# Nanobody recognition of a zinc ribbon domain-containing protein from Streptomycetaceae

Target sequence: MAERGVAAETADGFGRAYRYVGPPELWPGDGGGTGTGRGQPVRTAGEFAAWAEERAERTAAELAEPFTFVVGLGGTLRLAPRRSEHVDCASGELVLSAGEIGFRRSRDGWEVETVGNHSTGYCPDTTSWPAVTAALTLVGLPHPGAFTHAAVFRRCPRCGNCNLVREEHYACAFCDADLPEHWNVDEVALP

Starting nanobody, numbered sequentially rather than by an antibody scheme: QVQLQESGGGLVQPGGSLRLSCAASGSTSNIISMGWYRQDPGKGRELVALIYREGSTQYAGSVKGRFTISRDNAKNTVYLEMSSLKPEDTAVYYCNADSWTSEGTVKSFWGQGTQVTVSS

In silico complex, binder last:
């Protein structure tokens, strides 16, 4: 079994933590973080309602277009504007999941309409869904019960490129080498 | 369904430049990424460059530093700026879009291809 060389492997009964694996120049580093891209923590139904009402004054359709989210190590949902970098949303920290999330207004309140794990900066596995569910449950948001948009990320062991698996075809788009059955994005290229 | 229309291919001398364009239409709201593959006769397609919806890019090692992929979100169009072209860049270039299916999985869509030929 290959040793994962990074802190993504926590001492966990709590699931995997994911570290930033995107372009190094986007890393917020020694306090180079942005003020507007940082994730707003949302821990309660009241906090979400305030966040949503502030934005829904424009139109409810604006909340259906996905927002950037991460789930921090403490299980907190953090939300950032559309197209925000996930690493800024997480303030450079490890995450339990990351991707995009959209909301819909119903007669009974707000609910999650779409949610996916497609952050190329963190490349979280589909098995990160329990962390997302836990965070959404704390906020009191009804949700679909699974990622509505499930991205499968794999690092090619031959060329080192991160791949989004397409049509369940586990071959590297760059070099055609086989991609592993299990998540490995945080590993370096072939030994 | 996503439909892709490429343009911009042609014949160019070594060291020259070309710009490929690919316009997407149809169910474009579900597109995750767009990119370019190329194919020599009798061989498989290989990824050249990829741009994700949020703007991050990936390149094949053989083109990094010479090719640039970019996107015009208002037009659902991606571009491949190819410079310092070499004879080994000769291929049919296919535009690709990866898109969400209704089942929440990823499916690839393809253009019909545009020929790029680099020769003296």
């Amino acid at each position: 079994m290959a040793e994962r060389g990074v802190a993504a492997e926590t001492a966990d009964g709590f699931g995997r933590a994911y570290r930033y694996v995107g372009p190094p120049e986007l890393w917020p580093g020694d306090g180079g973080g942005t003020g507007t891209g940082r994730g707003q923590p949302v821990r309660t139904a009241g906090e979400f309602a305030a966040w949503a009402e502030e934005r829904a004054e424009r139109t409810a359709a604006e909340l259906a277009e996905p927002f950037t989210f991460v789930v921090g190590l403490g299980g907190t949902l953090r939300l950032a504007p559309r197209r925000s970098e996930h690493v800024d949303c997480a303030s450079g920290e490890l995450v339990l999941s990351a991707g995009e999330i959209g909301f819909r207004r119903s007669r009974d309140g707000w609910e999650v309409e779409t949610v996916g794990n497609h952050s190329t900066g963190y490349c979280p596995d589909t098995t990160s869904w329990p962390a997302v569910t836990a965070a959404l449950t704390l906020v009191g948001l009804p949700h679909p019960g699974a990622f509505t948009h499930a991205a499968v990320f794999r690092r090619c062991p031959r060329c080192g490129n991160c791949n989004l698996v397409r049509e369940e075809h586990y071959a590297c788009a760059f070099c055609d080498a086989d991609l592993p059955e299990h998540w490995n994005v945080d590993e370096v290229a072939l030994p | 369904q996503v439909q892709l229309q490429e343009s911009g291919g042609g014949l160019v001398q070594p060291g020259g430049s070309l710009r490929l364009s690919c316009a997407a239409s149809g169910s474009t709201s579900n597109i995750i990424s767009m990119g370019w593959y190329r194919q020599d006769p009798g061989k498989g397609r290989e990824l050249v460059a990829l741009i994700y919806r949020e703007g991050s890019t990936q390149y094949a090692g053989s083109v990094k530093g010479r090719f640039t992929i970019s996107r015009d979100n208002a037009k659902n169009t991606v571009y491949l700026e190819m410079s310092s072209l070499k004879p080994e860049d000769t291929a049919v270039y296919y535009c690709n879009a990866d898109s969400w299916t209704s089942e929440g999985t990823v499916k690839s869509f393809w253009g019909q291809g545009t020929q790029v030929t680099v020769s003296s």

All structures and binding outcomes described here are computed predictions, not measurements.

## W100F+G104L+S108R

Against the starting nanobody, the first reference, W100F+G104L+S108R is predicted to bind far more weakly. Binder F100 keeps the tryptophan's partners, but L104 trades a backbone hydrogen bond with target A150 for packing against T148. Binder R108 loses a hydrogen bond to target E167 and brings its positive charge near target R166. Repulsion and lost backbone bonding may both contribute.

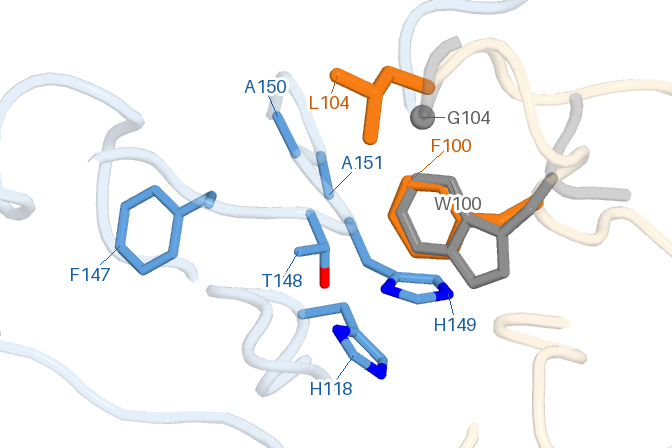
W100F and G104L beside target H118 and F147 to A151, with old side chains gray, new ones orange and target residues blue. Dashes in these pictures mark polar contacts in a single prediction; a bond that most other predictions lack is treated as absent in the text.

## L50W+Q58L+G104Q

One would expect L50W+Q58L+G104Q to bind much more weakly than the reference. No reliable pose emerges, so only the old contacts offer clues. Leucine cannot reproduce the hydrogen bond from binder Q58 to the backbone of target C162, and tryptophan may be too bulky where binder L50 only grazes target R166.

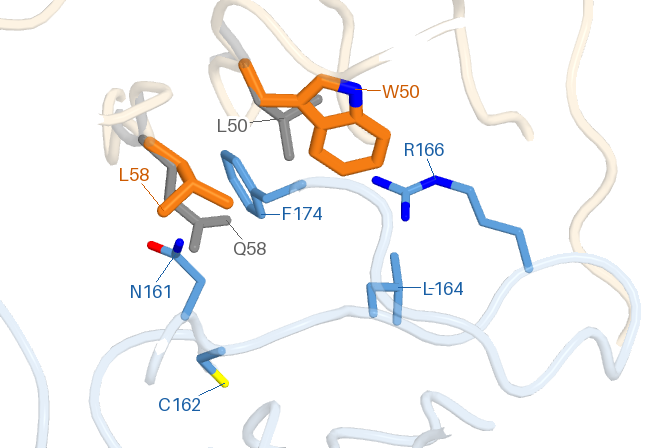
Q58L and L50W, overlaid on the reference pose, near target C162, R166 and F174.

## Y52T+G104F+K107R

In predicted binding, Y52T+G104F+K107R falls far short of the reference. Binder T52 still meets target T120 and adds a hydrogen bond to it. However, binder F104 rests against target T148 without glycine's backbone bond to A150, while binder V106 and S108 lose their bonds to target E167, which R107 hardly reaches. This stretch of CDR3 appears to loosen.

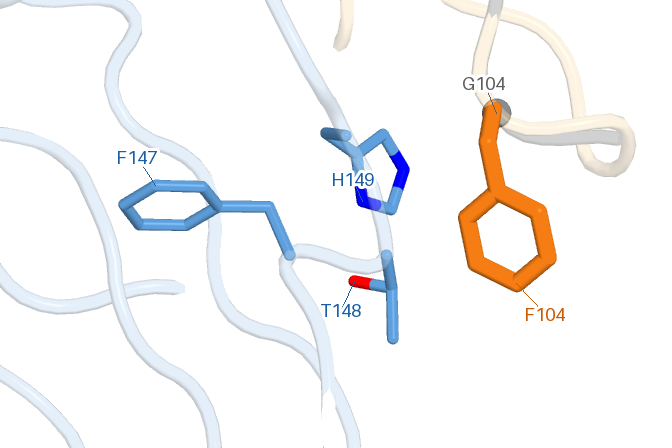
G104F beside target F147, T148 and H149.

## I32F+S56P

Placed in the reference, I32F+S56P shifts predicted binding favorably, and this design becomes the new reference. Binder F32 offers a larger hydrophobic face to target L164, while P56 gives up a hydrogen bond to target T120 and lies lightly against V21, G22 and P23.

The pose moves. Binder N30 gains a hydrogen bond to target R82, and binder E54 engages target H86, while CDR3 loses backbone bonds to target A150 and E167. The benefit may come from this reseating, although neither change can be credited alone.

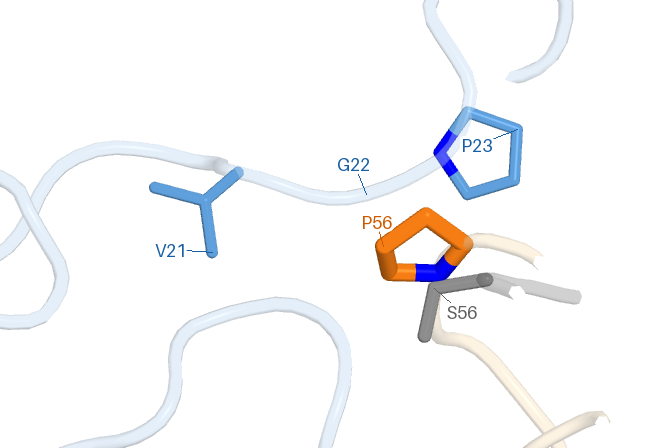
S56P near target V21, G22 and P23, with the old binder overlaid on the new pose.

## S29L+Y59L+G104F

The model estimates that S29L+Y59L+G104F greatly diminishes binding. The design cannot be placed with confidence. In the reference, binder S29 bonds to target R82 through both backbone and side chain, and leucine lacks the necessary hydroxyl. Binder Y59 bonds to target N161 through its backbone, so any effect of replacing it is probably indirect.

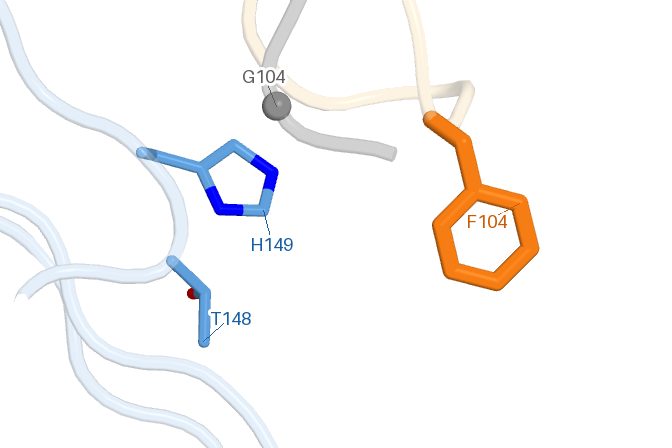
G104F, overlaid on the reference pose, near target T148 and H149.

## Q58A+T105R

Q58A+T105R is predicted to weaken binding sharply. Binder A58 still contacts target N161 and F174 but loses glutamine's packing and hydrogen bond with C162. The bond from binder N30 to target R82 also disappears. Binder position 105 has no stable partner before or after, so the contacts leave the arginine's share unexplained.

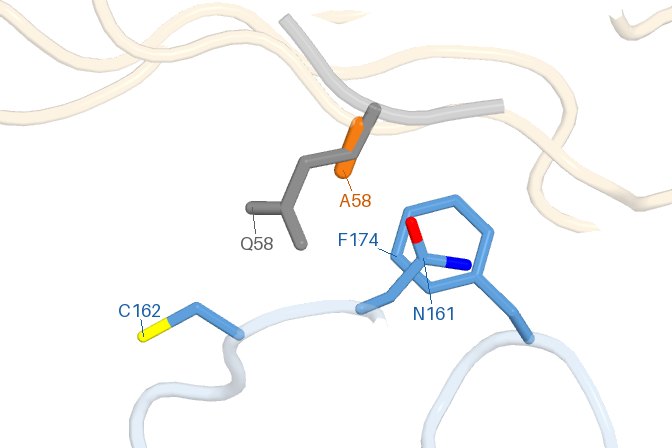
Q58A beside target N161, C162 and F174.

## Y52Q+W100F+T101S

Set against the reference, Y52Q+W100F+T101S has far weaker predicted binding. Binder Q52 stays against target T120 but loses tyrosine's hydrogen bonds to the backbone of C162 and L164. Binder F100 no longer reaches target A151, whereas S101 preserves the backbone bond to target H149. The reach of the two large aromatic side chains probably matters.

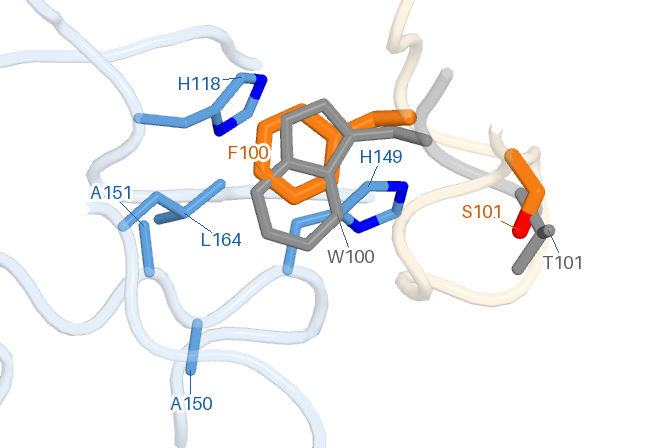
W100F and T101S beside target H118, H149, A150 and A151.

## Q58A+E103R

One would expect Q58A+E103R to bind more weakly than the reference. Binder position 58 again loses target C162, and binder N30 again loses target R82. Binder R103, like the glutamate it replaces, only brushes target T148. Closer packing of binder P56 against target G22 apparently does not offset the losses.

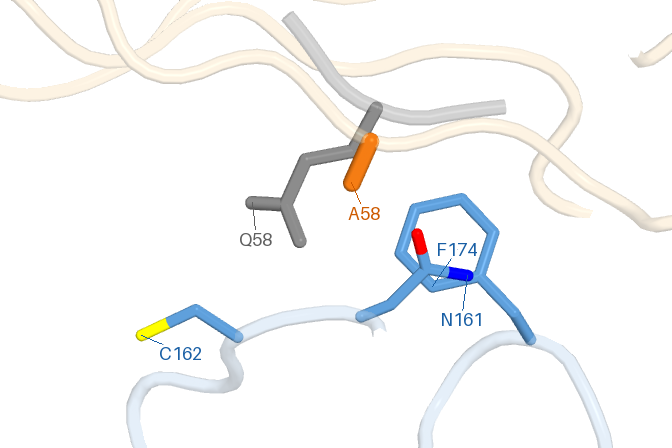
Q58A with target N161, C162 and F174.

## R53L+P56S+D98Q

The modelled binding of R53L+P56S+D98Q greatly underperforms the reference. No dependable complex is obtained. The changes remove the salt bridges from binder R53 to target E100 and from binder D98 to target R166. Losing this charge complementarity plausibly outweighs any relief of repulsion between binder R53 and target R82.

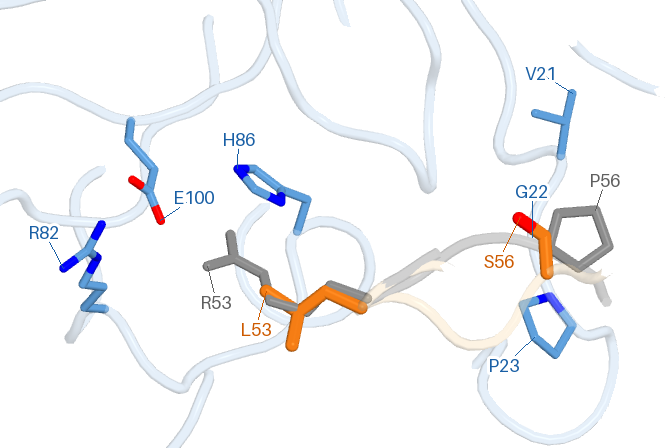
R53L and P56S, overlaid on the reference pose, near target P23, R82, H86 and E100.

## E54S+E103N

Introduced into the reference, E54S+E103N causes a large unfavorable shift in predicted binding. The resulting pose is uncertain. Binder E54 had packed against target E85 and H86 and bonded to both the backbone and side chain of H86, and serine is probably too short to do the same. Binder E103 had little contact to lose.

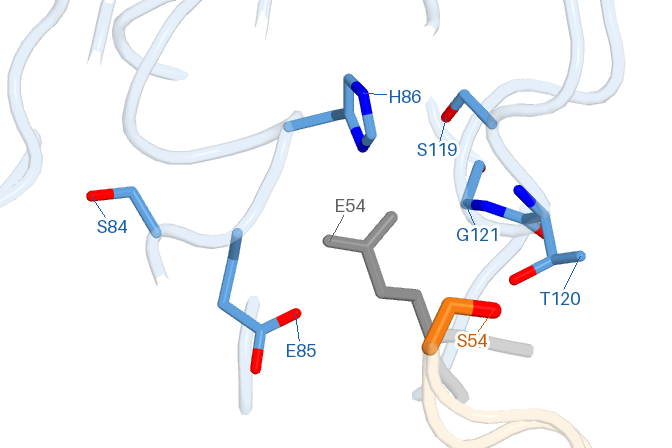
E54S, overlaid on the reference pose, near target E85, H86 and T120.

## F32I+P56S+Q58F

By the model's estimate, F32I+P56S+Q58F diminishes binding severely. The first two changes restore the original residues, making this the starting nanobody with Q58F alone. Unlike that nanobody, it has no trustworthy pose, which suggests that a rigid aromatic ring fits poorly beside target N161, C162 and F174.

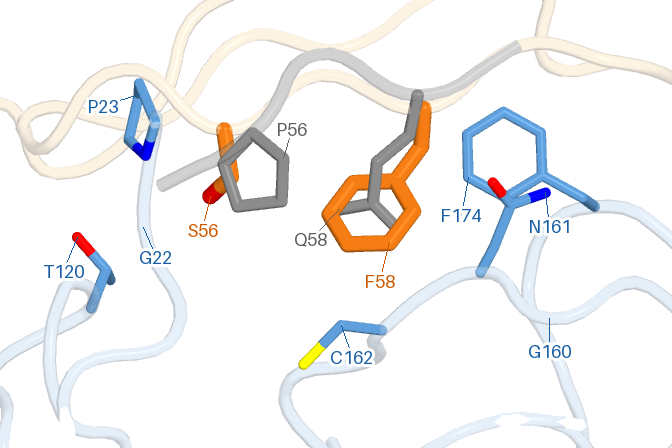
Q58F and P56S, overlaid on the reference pose, near target P23, T120, N161, C162 and F174.

## E54Q+T101Y

E54Q+T101Y is predicted to weaken binding greatly. Binder Q54 remains against target H86, but exchanges its hydrogen bonds with H86 and T120 for one with target E100. Binder Y101 loses the backbone bond to target H149, and the pose shifts, costing binder N30 and Q58 contacts too. The amide, which can donate hydrogen bonds as well as accept them, may favor a different seating.

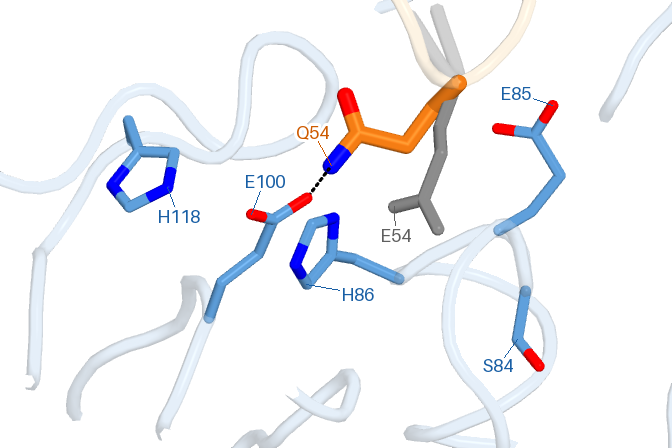
E54Q near target E85, H86 and E100, with the old binder overlaid on the new pose.

## D98W+W100R

Relative to the reference, D98W+W100R is far weaker in computed binding. The model finds no convincing arrangement. Binder W98 cannot form the salt bridge with target R166, and binder R100 puts a flexible cation where a broad ring lay against target H118, H149 and A151. Either mismatch could be costly.

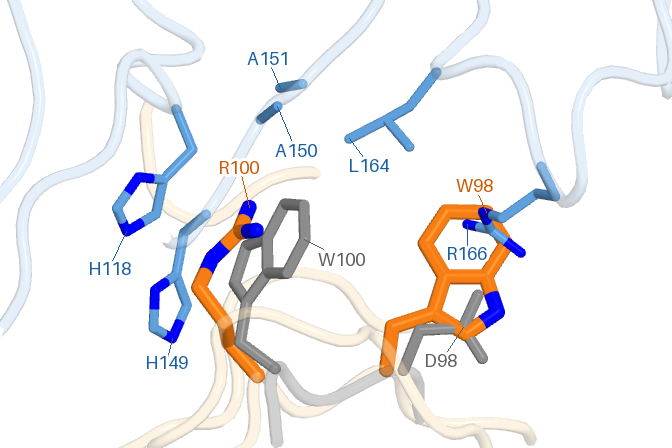
W100R and D98W, overlaid on the reference pose, near target H118, H149, A151 and R166.

## S29K+F32Y+G104K

One would expect S29K+F32Y+G104K to bind much less tightly than the reference. With its placement unresolved, any explanation is tentative. Binder K29 brings positive charge to a position that bonded with target R82, and Y32 adds a polar hydroxyl to the ring that met target L164.

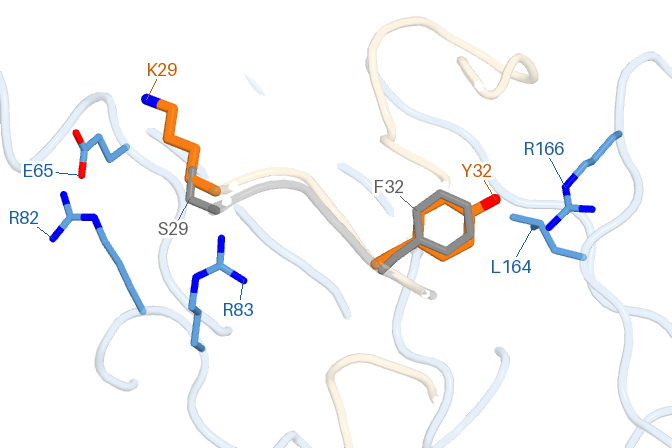
F32Y and S29K with target E65, R82, R83, L164 and R166.

## N30F+E54D

In predicted binding, N30F+E54D underperforms the reference. Binder F30 exchanges a hydrogen bond to target R82 for packing against P66. Binder D54 keeps the negative charge and bonds to target H86, T120 and G121, but loses the packing against E85 and H86 and the bond to the H86 backbone. Aspartate may be only a partial substitute, though its effect cannot be separated from that of N30F.

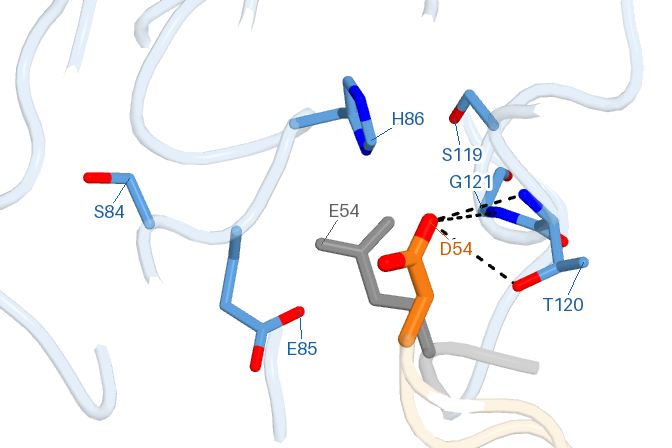
E54D beside target E85, H86, T120 and G121.

## P56A+Q58A+E103R

Placed in the reference, P56A+Q58A+E103R shifts predicted binding favorably, and all three changes carry forward into a new reference. Binder A56 just grazes target P23, A58 contacts target N161 and F174 without bonding to C162, and R103 remains at the fringe of target T148.

Since Q58A+E103R alone is predicted to weaken binding, P56A makes the difference in this background. Its sparse contacts do not explain why. One possibility is that releasing proline's backbone constraint lets CDR2 settle better.

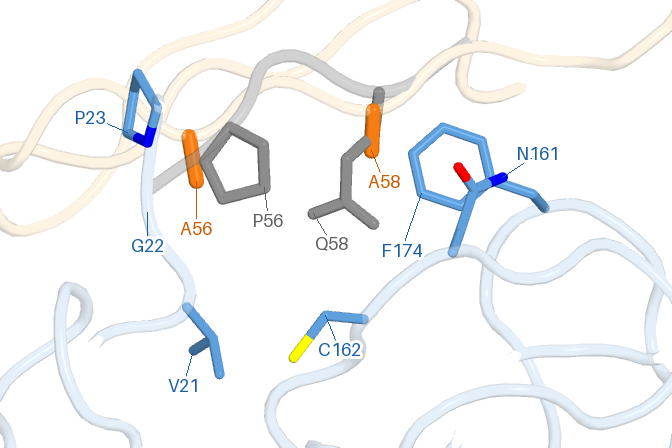
Q58A and P56A near target V21 to P23, N161, C162 and F174.

## F32Y+G55M+R103Y

The model estimates that F32Y+G55M+R103Y sharply diminishes binding. Binder Y32 still meets target L164, M55 reaches target L26, and L50 gains contact with target F174. Yet binder E54 loses its backbone bond to target T120. Replacing the flexible glycine next to E54 may distort the loop at a cost that the added packing cannot repay.

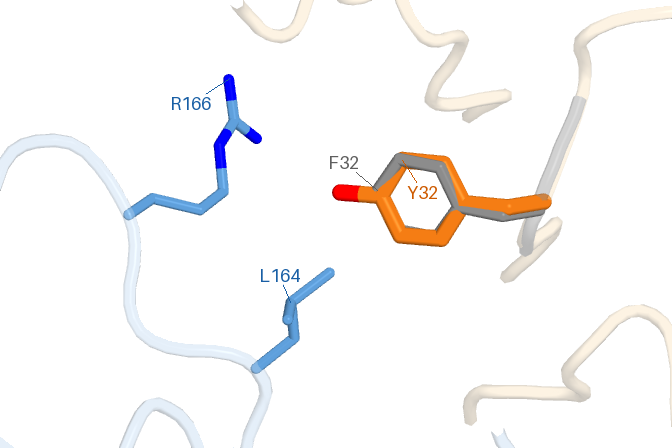
F32Y beside target L164 and R166.

## D98F+S102K

D98F+S102K is predicted to weaken binding greatly. No well-defined pose results. Phenylalanine removes the charge that paired binder D98 with target R166, whereas binder S102 had only glancing contact with target H149. The lost salt bridge is the likelier cause, consistent with the other designs that replace D98.

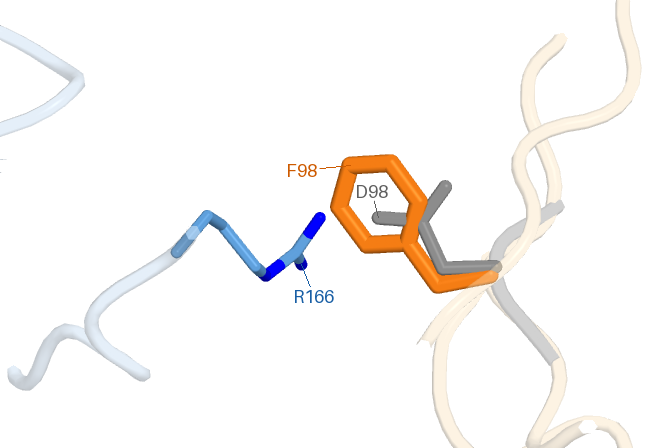
D98F, overlaid on the reference pose, beside target R166.

## What the target wants from a binder

The best design carries I32F+S56A+Q58A+E103R. Its interface is modelled with confidence, and its predicted binding is far stronger than that of the starting nanobody.

Its sequence: QVQLQESGGGLVQPGGSLRLSCAASGSTSNIFSMGWYRQDPGKGRELVALIYREGATAYAGSVKGRFTISRDNAKNTVYLEMSSLKPEDTAVYYCNADSWTSRGTVKSFWGQGTQVTVSS

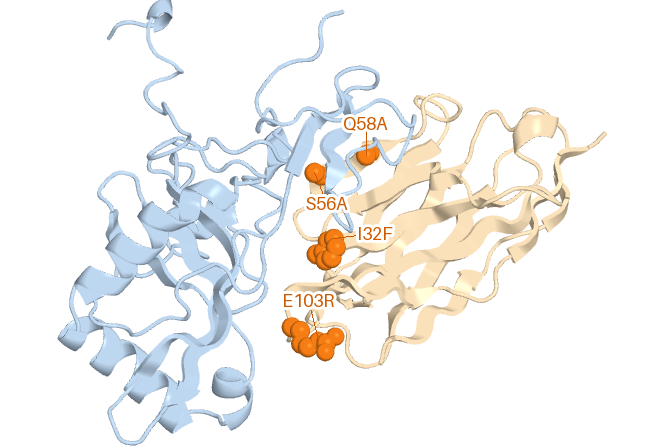
The whole final complex, with the target pale blue, the binder pale orange and side chains that differ from the start as orange spheres.

The predictions favor a polar anchor in the binder's CDR2. Glutamate at 54 bonds with target H86, S119, T120 and G121, despite the like charge of nearby target E85. They also favor complementary charges, with binder R53 facing target E100 and binder D98 facing target R166.

Around these anchors, the preferred binder side chains are aromatic: F32 against target L164, Y52 against target T120 and bonded to the C162 backbone, and W100 across target H118, H149 and A151. Binder L47 covers target A173 and F174, V106 lies against target R166, and the backbones of Y59 and T101 bond to target N161 and H149, respectively. Alanine at binder position 58 is favored only in combination with alanine at 56, so a change that disappoints in one background can deserve another test.

The predictions disfavor designs that remove the binder's acids at 54 or 98, replace Y52 or W100, put leucine or phenylalanine at 58, add a hydroxyl to F32, or substitute larger residues for S29, G55 or G104. Most of these changes come in combinations, so their individual costs remain inferences. The recurring pattern is that new hydrophobic contact seldom makes up for disturbed hydrogen bonds.